# Design review: a nanobody against a Mut7-C RNase domain protein

The starting design was a 123-residue nanobody that sat with its framework face and parts of all three CDR loops against a Mut7-C RNase domain-containing protein from Myxococcia. Nothing was assayed; all structures and effects on binding were computational predictions.

Target sequence: MPSRNPLPPLLVDRMLGRLARWLRLLGADAEARADRGDDELLARLRGTGRTFVTRHRRRAARLAGLGLPVLLLAADDLGGQLRETFARHALPPPELRFTRCGRCNALLRPVDPGEAAAWVPPHVARTQHRFARCPRCGRIYWPATQPQRFARDLERFLGPGRP

Starting nanobody: QVQLVESGGGLVQAGGSLRLSCAASGRIFSEMNFGWFRQAPGKERESVAAIRPIPGPTHYADSVKGRFTISRDNSKNTVYLQMNSLKPEDTAVYYCAARLIRERPTPDGTIYWGQGTQVTVSS

Structure prediction before any mutation:
């Protein structure tokens, strides 16, 4: 069994939005960088203690030189980025999947099926019995939203035996 | 694009009534689900009521059942929330929300939000 530490809370650099979304759907706490300035970035990292995830080699080296935690990614495709992210960190367990909003990083709140039925297709309301909503953007999730597709994509990106 | 504008909020004494309106712009009003949400200070936004584009069941939060009524007028592209027997606990910013619902499973859809209208219920 792999002996890896859990993924820490992250601050994900600009242009890595797909990676951030996937990390959130897997249950990781992954905030996205909104600022463009190095001073704002440094203040954010010092204030939150998050690990900075980036492909920018010079910035990564500078921040690491300041003692800040940085994860430098070499891959430019999502699959490679996921493999690099979890090379030294444990994949979150399956029960944490779909507990965070992929768009907002907010923890999802459970909603009852009666409330959810007004916001989902009728066949989903009839076949699903667990729903959650993002308190920030209102997006509604259910565990079978595309679980076979998500699992297939995850296997493609990480290879057999990890999903 | 869909734009939503709420109106009708204000200050009212407990036991009173208010009617909120949500005017929607866009060519597909009749196809959208609408709902009202509210957010009290220090609390998370919560669903209050929802209505489908086709006649069918509405949904209400337990805390407002029997007191609030959601309705829509497709000819005016407007959704209403009639609020009766108001309580101080109903004090919140009320938001109109809309989403296009597909019959087939789709990726997460965008929920469109209004700017909100304040409702304050005094004792």
């Amino acid at each position: 069994m792999p002996s890896r530490n859990p993924l820490p809370p992250l601050l994900v650099d600009r242009m890595l939005g797909r990676l951030a979304r996937w990390l959130r759907l897997l249950g990781a706490d992954a905030e996205a960088r909104a600022d463009r300035g190095d001073d704002e970035l440094l203040a954010r990292l010092r204030g939150t203690g998050r690990t900075f995830v980036t492909r920018h080699r010079r910035r990564a080296a500078r921040l690491a030189g300041l003692g800040l935690p940085v994860l430098l990614l070499a891959a430019d495709d999502l699959g490679g980025q996921l493999r690099e992210t979890f090379a030294r960190h444990a994949l979150p367990p399956p029960e944490l999947r779909f507990t965070r909003c992929g768009r907002c990083n907010a923890l999802l709140r459970p909603v009852d099926p009666g409330e959810a039925a007004a916001w989902v297709p009728p066949h989903v309301a009839r076949t699903q019995h667990r729903f959650a909503r993002c308190p920030r953007c209102g997006r509604i999730y259910w565990p079978a939203t595309q679980p076979q597709r998500f699992a297939r994509d995850l296997e493609r990106f990480l290879g057999p035996g990890r999903p | 694009q869909v734009q939503l504008v709420e109106s009708g909020g204000g200050l009212v004494q407990a036991g009173g009534s208010l009617r909120l309106s949500c005017a929607a712009s866009g060519r597909i009003f009749s196809e959208m689900n609408f709902g009202w949400f509210r957010q009290a200070p220090g609390k998370e936004r919560e669903s209050v009521a929802a209505i489908r584009p086709i006649p069918g069941p509405t949904h209400y939060a337990d805390s407002v059942k029997g007191r609030f009524t959601i309705s829509r007028d497709n000819s005016k592209n407007t959704v209403y929330l009639q609020m009766n027997s108001l309580k101080p606990e109903d004090t919140a910013v009320y938001y109109c929300a809309a989403r296009l619902i597909r019959e087939r499973p789709t990726p997460d859809g965008t929920i469109y939000w209004g700017q909100g209208t304040q409702v304050t219920v005094s004792s």

Numbering is sequential along each chain and follows no antibody scheme. Binder F37, A50 and R99 surrounded target W119, a helix residue, while binder R52, N33 and R99 hydrogen-bonded to the target backbone at A117, A118 and W119, respectively. Binder E44 formed a salt bridge with target R109, and binder I111 and W113 rested on target G138 and C137. Each mutant was made from, and compared with, the best design so far, called the parent.

## 1. P107F and G109V

In CDR3, P107 had no steady partner and G109 grazed target R139. P107F and G109V, when placed in the parent, shifted predicted binding unfavorably. No reliable pose emerged, so contacts could not explain the loss.

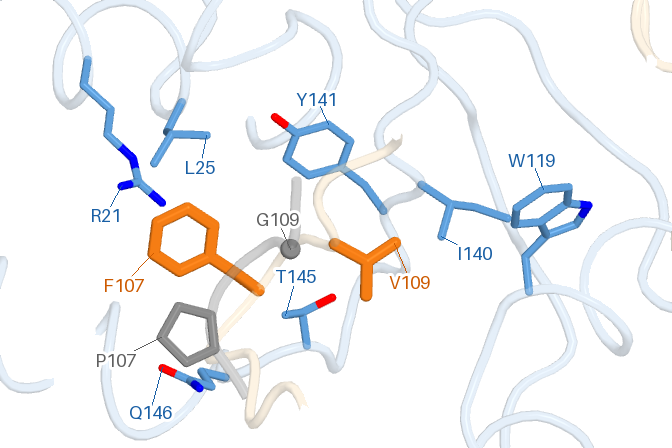
P107F and G109V overlaid on the parent's pose near target L25, I140 and Y141, with old side chains gray, new ones orange and target residues blue. In every panel, a dashed line is a polar contact in that particular model; a bond that most other predictions lack is treated as absent in the text.

## 2. R52K, P107F and D108H

Binder R52 bonded to the backbone of target A117, P107 lacked a steady contact, and D108 brushed target R21 and R139. This mutant's predicted grip was far looser than before. Its placement was uncertain, and no single substitution could be blamed.

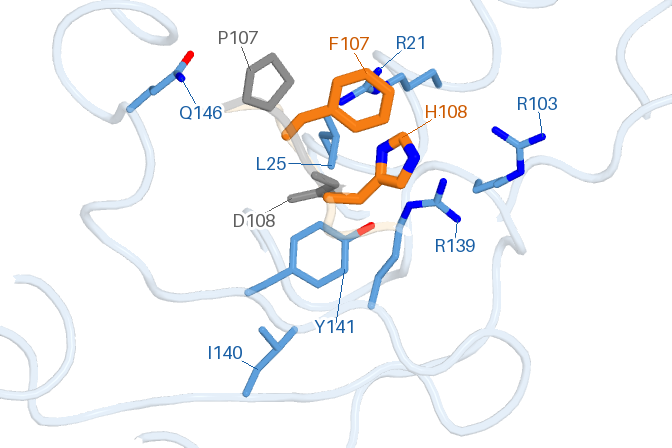
P107F and D108H overlaid on the parent's pose near target R21, R139 and Y141.

## 3. G35N, R52W and E103F

Binder G35 grazed target W119, R52 bonded to target A117, and the E103 backbone bonded to target H123. The binder carrying G35N, R52W and E103F was predicted to underperform the parent by a wide margin. It had no dependable pose; a side chain at position 35 may have crowded target W119.

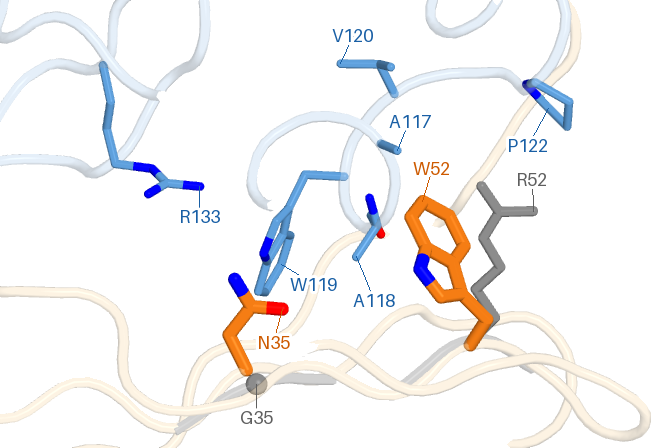
R52W and G35N overlaid on the parent's pose near target A117 and W119.

## 4. A50K, R52L and T106N

Binder A50 lay against target W119, R52 bonded to target A117, and T106 had no steady partner. A50K, R52L and T106N together shifted predicted binding sharply for the worse. The complex was poorly defined, possibly because a long, charged lysine did not fit beside the tryptophan ring.

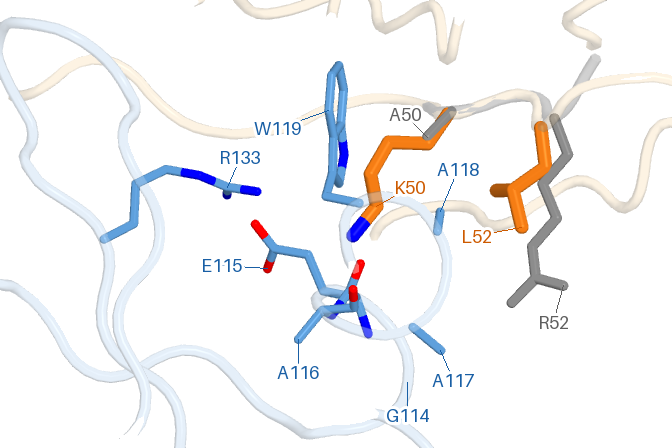
A50K and R52L overlaid on the parent's pose near target A117, A118 and W119.

## 5. I54S, D108Y and G109V

Binder I54 made no steady contact, D108 brushed target R21 and R139, and G109 grazed the latter. This mutant's predicted grip was tighter than before, and it became the parent.

Binder Y108 now lay against target R139 and Y141. V109 nestled among target V120, I140 and W142 and made a backbone-to-backbone hydrogen bond with that isoleucine. S54 remained unengaged. The pose shifted, bringing binder A97 onto target W119 and P105 onto target P147, while N33 lost its bond to target A118.

Valine suits strand pairing, and a tyrosine ring can lie along both arginine and aromatic side chains, so CDR3 probably gained a hold on the target's strand. G109V had also appeared in mutant 1, so any benefit from it depended on the accompanying substitutions.

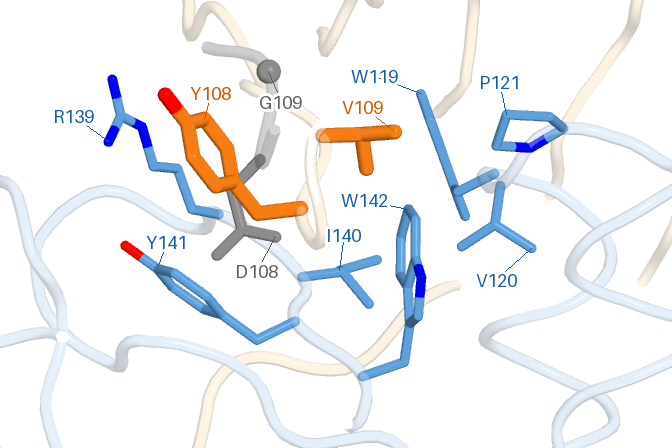
G109V and D108Y near target R139, I140, Y141 and W142, with the old binder overlaid on the new pose.

## 6. R52F and R99F

Binder R52 bonded to the backbone of target A117 and V120, while R99 lay against target W119 and bonded to its backbone. With R52F and R99F, the binder fell far short of the parent in predicted binding. No trustworthy pose resulted. Phenylalanine side chains cannot donate those hydrogen bonds, although the cost at each position was not separated.

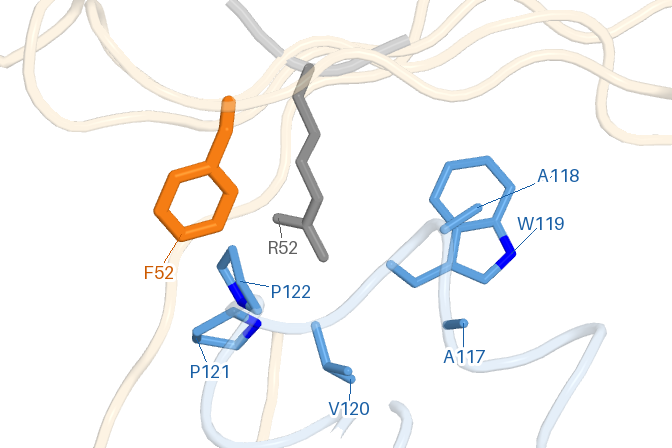
R52F near target A117, V120 and P122.

## 7. A50L, R104W and Y108T

Binder A50 touched target W119, R104 had no steady partner, and Y108 covered target R139 and Y141. Placing A50L, R104W and Y108T in the parent caused a large unfavorable shift in predicted binding. The pose was unresolved, leaving crowding at position 50 and loss of the ring at 108 as plausible causes.

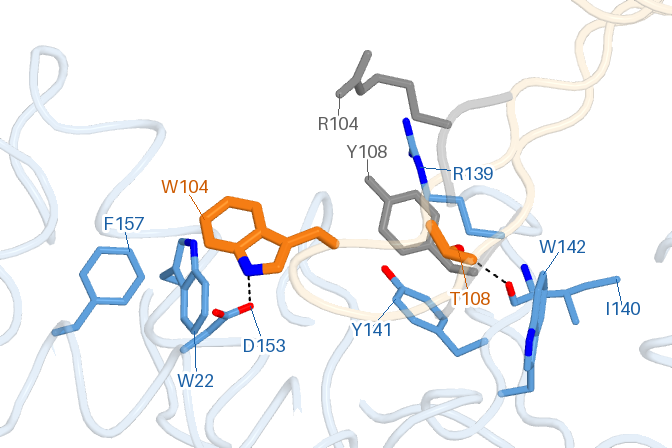
Y108T and R104W near target R139, Y141 and W142.

## 8. N33F, R104Y and Y108I

Binder N33 skimmed target A118 and W119, R104 was unengaged, and Y108 rested on target R139 and Y141. This mutant's modelled grip was much looser than before. It could not be placed reliably; branched isoleucine may have been a poor replacement for the flat tyrosine ring.

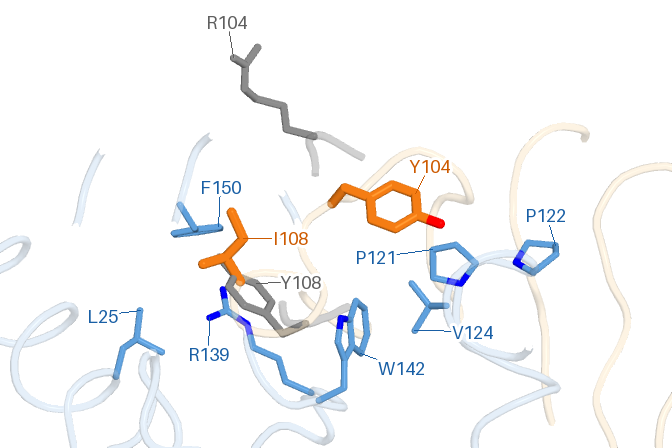
Y108I and R104Y overlaid on the parent's pose near target P122, R139 and W142.

## 9. A97G and P105L

Binder A97 touched target W119, and P105 met target P147. The binder carrying A97G and P105L greatly underperformed the parent in predicted binding. No convincing pose was found. Both substitutions give the backbone more freedom, which may have disordered CDR3.

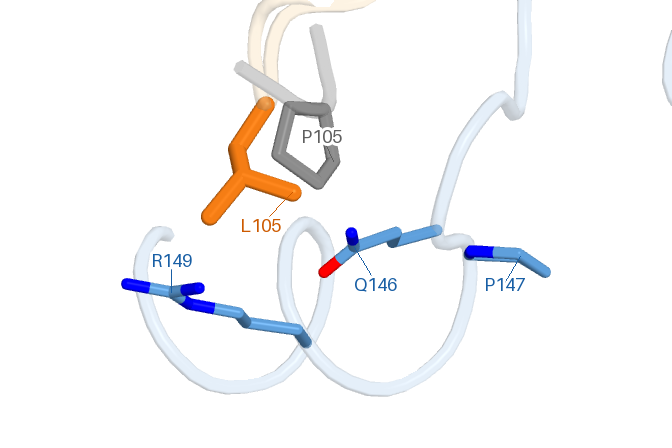
P105L near target Q146, P147 and R149.

## 10. F34M and P107L

Binder F34 grazed target W119, while P107 touched target A144 and F150 and shared a backbone hydrogen bond with target W142. F34M and P107L shifted predicted binding favorably, and both were carried forward.

M34 stayed at the margin, and L107 kept the backbone bond but lost proline's packing. Binder P105 moved from target P147 onto target P121 and W142. Replacing a rigid proline may have let the loop settle, though the contacts did not clearly explain the gain.

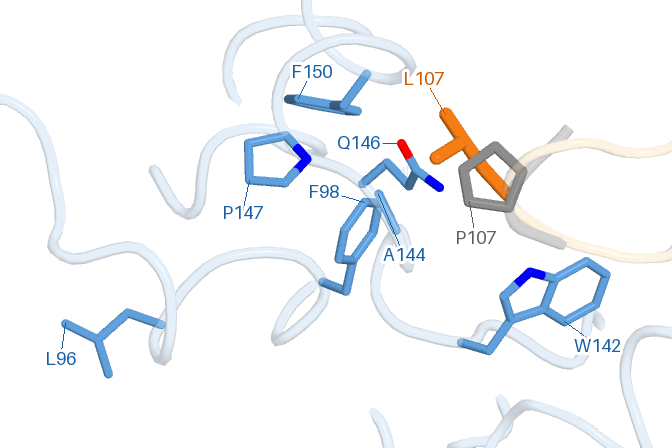
P107L near target W142, A144 and F150.

## 11. G35Y, A50L and I111Q

Binder G35 grazed target W119, A50 and I111 pressed against it, and I111 also met target G138. This mutant's computed grip was far looser than before. Its pose was uncertain, but two larger side chains and a polar glutamine probably spoiled the tryptophan's snug, nonpolar surroundings.

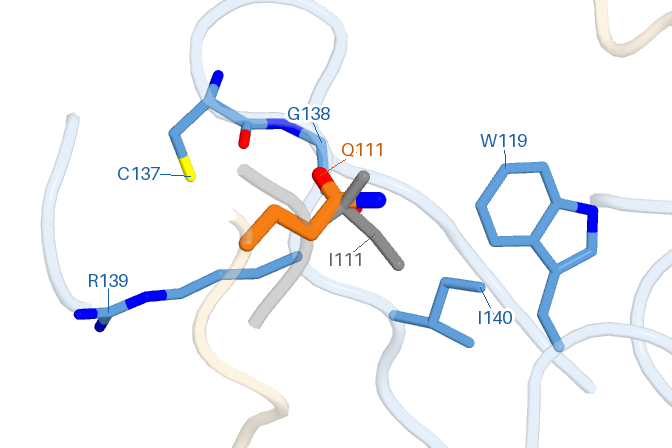
I111Q near target W119 and G138.

## 12. A50T, Y108F and V109L

Binder A50 contacted target W119, Y108 contacted target R139 and Y141, and V109 sat among target V120, I140 and W142. Carrying A50T, Y108F and V109L, the binder was predicted to fall far below the parent. That such modest changes left no reliable pose suggested tight shape requirements, or a role for the tyrosine hydroxyl.

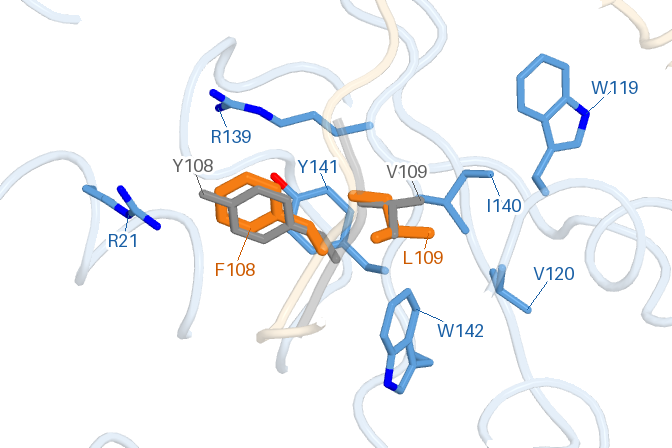
V109L and Y108F near target V120, R139, I140 and Y141.

## 13. H59S, T106Y and I111W

Binder H59 rested on target A118, T106 brushed target W142 and R149, and I111 met target W119 and G138. H59S, T106Y and I111W shifted predicted binding strongly for the worse. With no clear pose, the cause stayed open, though tryptophan may have been too bulky at position 111.

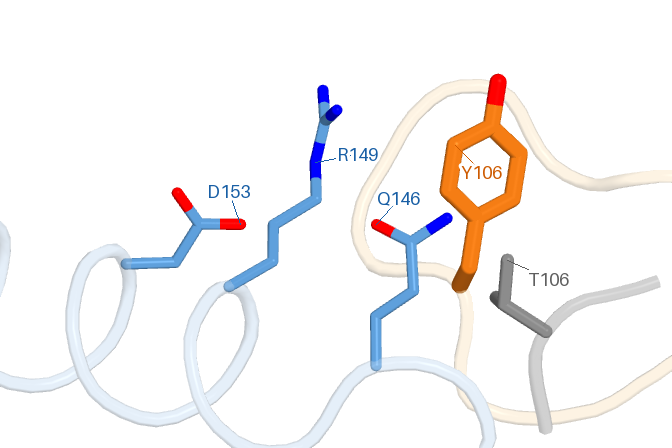
T106Y near target Q146, R149 and D153.

## 14. N33S, A97S and R99Q

Binder N33, A97 and R99 all lay against target W119, and R99 also bonded to its backbone. This mutant's predicted grip was much looser than before.

S33 gained a bond to the backbone of target A118, but S97 only skimmed target W119, and Q99 touched it without hydrogen bonding. Binder L107 also lost its backbone bond to target W142. Weaker anchoring at both target tryptophans probably outweighed the new contacts.

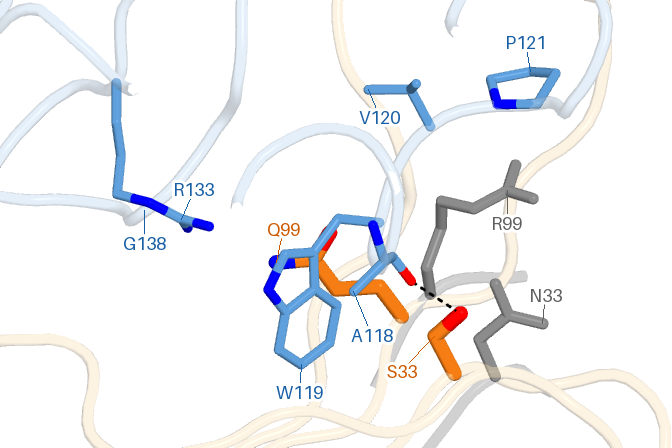
R99Q and N33S near target A118 and W119.

## 15. T106E, L107F and I111L

Binder T106 brushed target W142 and R149, L107 paired with the backbone of target W142, and I111 touched target W119 and G138. The binder carrying T106E, L107F and I111L outperformed the parent in predicted binding and replaced it.

E106 formed a salt bridge with target R149, touched target P147, and bonded through its backbone to target W142. F107 kept the backbone pairing and reached target L25, L96 and Y141, while L111 retained only target W119. Charge pairing and fuller coverage of a hydrophobic patch probably both helped. F107 had appeared in losing mutants 1 and 2, so it may have needed the remodelled loop around it.

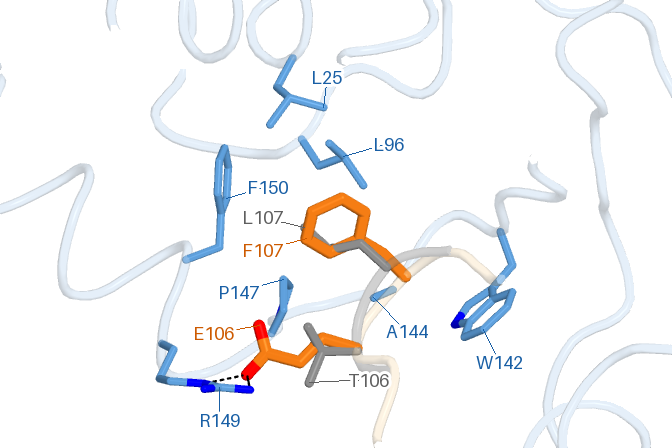
L107F and T106E near target L25, L96, W142 and R149.

## 16. F29I, P55G and L100D

None of the three original binder residues had a steady target contact. F29I, P55G and L100D left predicted binding about where it was, and the parent was kept. The replacements were equally unengaged, which probably explained the tolerance. Binder E106 lost some packing but kept its salt bridge.

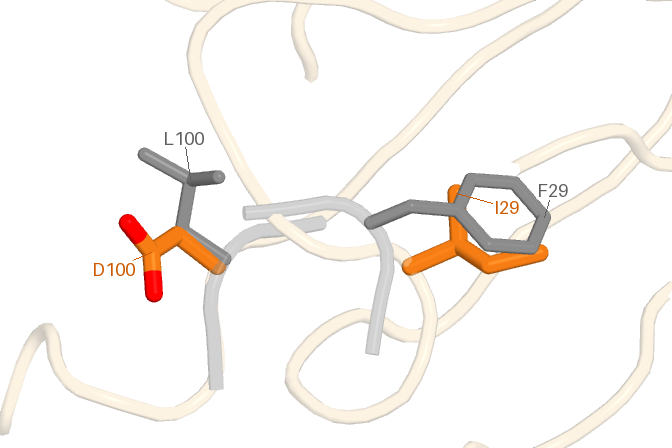
F29I and L100D, with no target residue close enough to draw.

## 17. F29I and R52E

Binder F29 was unengaged, while R52 touched target A118 and bonded to the backbone of target A117 and V120. This mutant's predicted grip was scarcely tighter or looser than before, so the parent stayed.

Neither new residue made steady contact. Binder N33 and H59 lost packing, but S47 gained hydrogen bonds to target E115 and W119, perhaps in compensation. R52 thus appeared dispensable in this parent, a caution against blaming it alone for earlier losses.

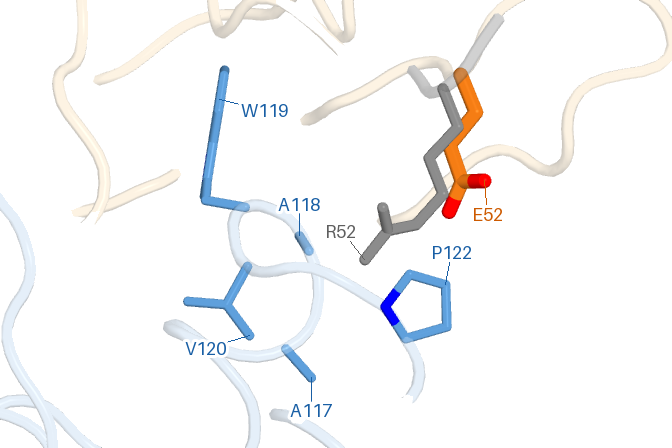
R52E near target A117, A118 and V120.

## 18. A50V and R99P

Binder A50 and R99 flanked target W119, with R99 also bonding to its backbone and touching target P121. With A50V and R99P, the binder underperformed the parent in predicted binding.

Both new residues touched target W119, and V50 also reached target A118. However, the hydrogen bond disappeared, as did packing between binder V109 and target V120. The added nonpolar contact probably could not repay those losses.

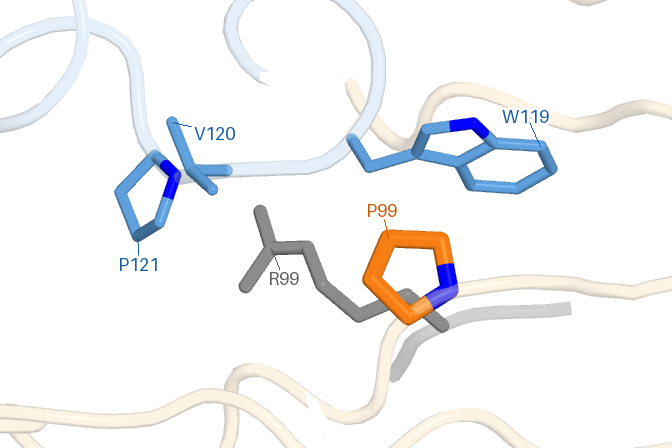
R99P near target W119, V120 and P121.

## The final design and what the target wants

Mutant 15 was the best design, carrying F34M, I54S, T106E, P107F, D108Y, G109V and I111L relative to the start. Its predicted binding was far better than the starting design's, with moderate confidence in the modelled interface.

Final nanobody: QVQLVESGGGLVQAGGSLRLSCAASGRIFSEMNMGWFRQAPGKERESVAAIRPSPGPTHYADSVKGRFTISRDNSKNTVYLQMNSLKPEDTAVYYCAARLIRERPEFYVTLYWGQGTQVTVSS

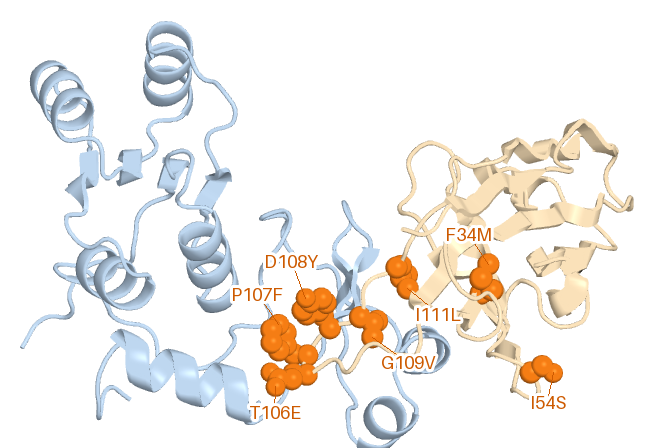
The final complex, with the target pale blue, the binder pale orange and side chains that differ from the start as orange spheres.

The predictions favored a binder that held two neighboring sites. The first was target W119, enclosed by binder N33, F37, A50, R99 and L111, with the salt bridge from binder E44 to target R109 retained alongside. The preferred arrangement kept small residues at binder positions 35 and 50, arginine at 99 to bond to the target backbone, and a medium-sized aliphatic residue at 111.

The second was the target stretch from R139 to W142, where CDR3 made backbone hydrogen bonds. Here the predictions favored binder proline at 105, glutamate at 106 facing target R149, phenylalanine at 107 on the hydrophobic patch, tyrosine at 108 and valine at 109. Binder positions 29, 54, 55 and 100 tolerated the changes tried.

The predictions argued against enlarging binder positions 35 or 50 and against replacing R99 or Y108, since every mutant that did so lost ground. All substitutions were tried in groups, however, so these preferences are best read as support for a combination of residues.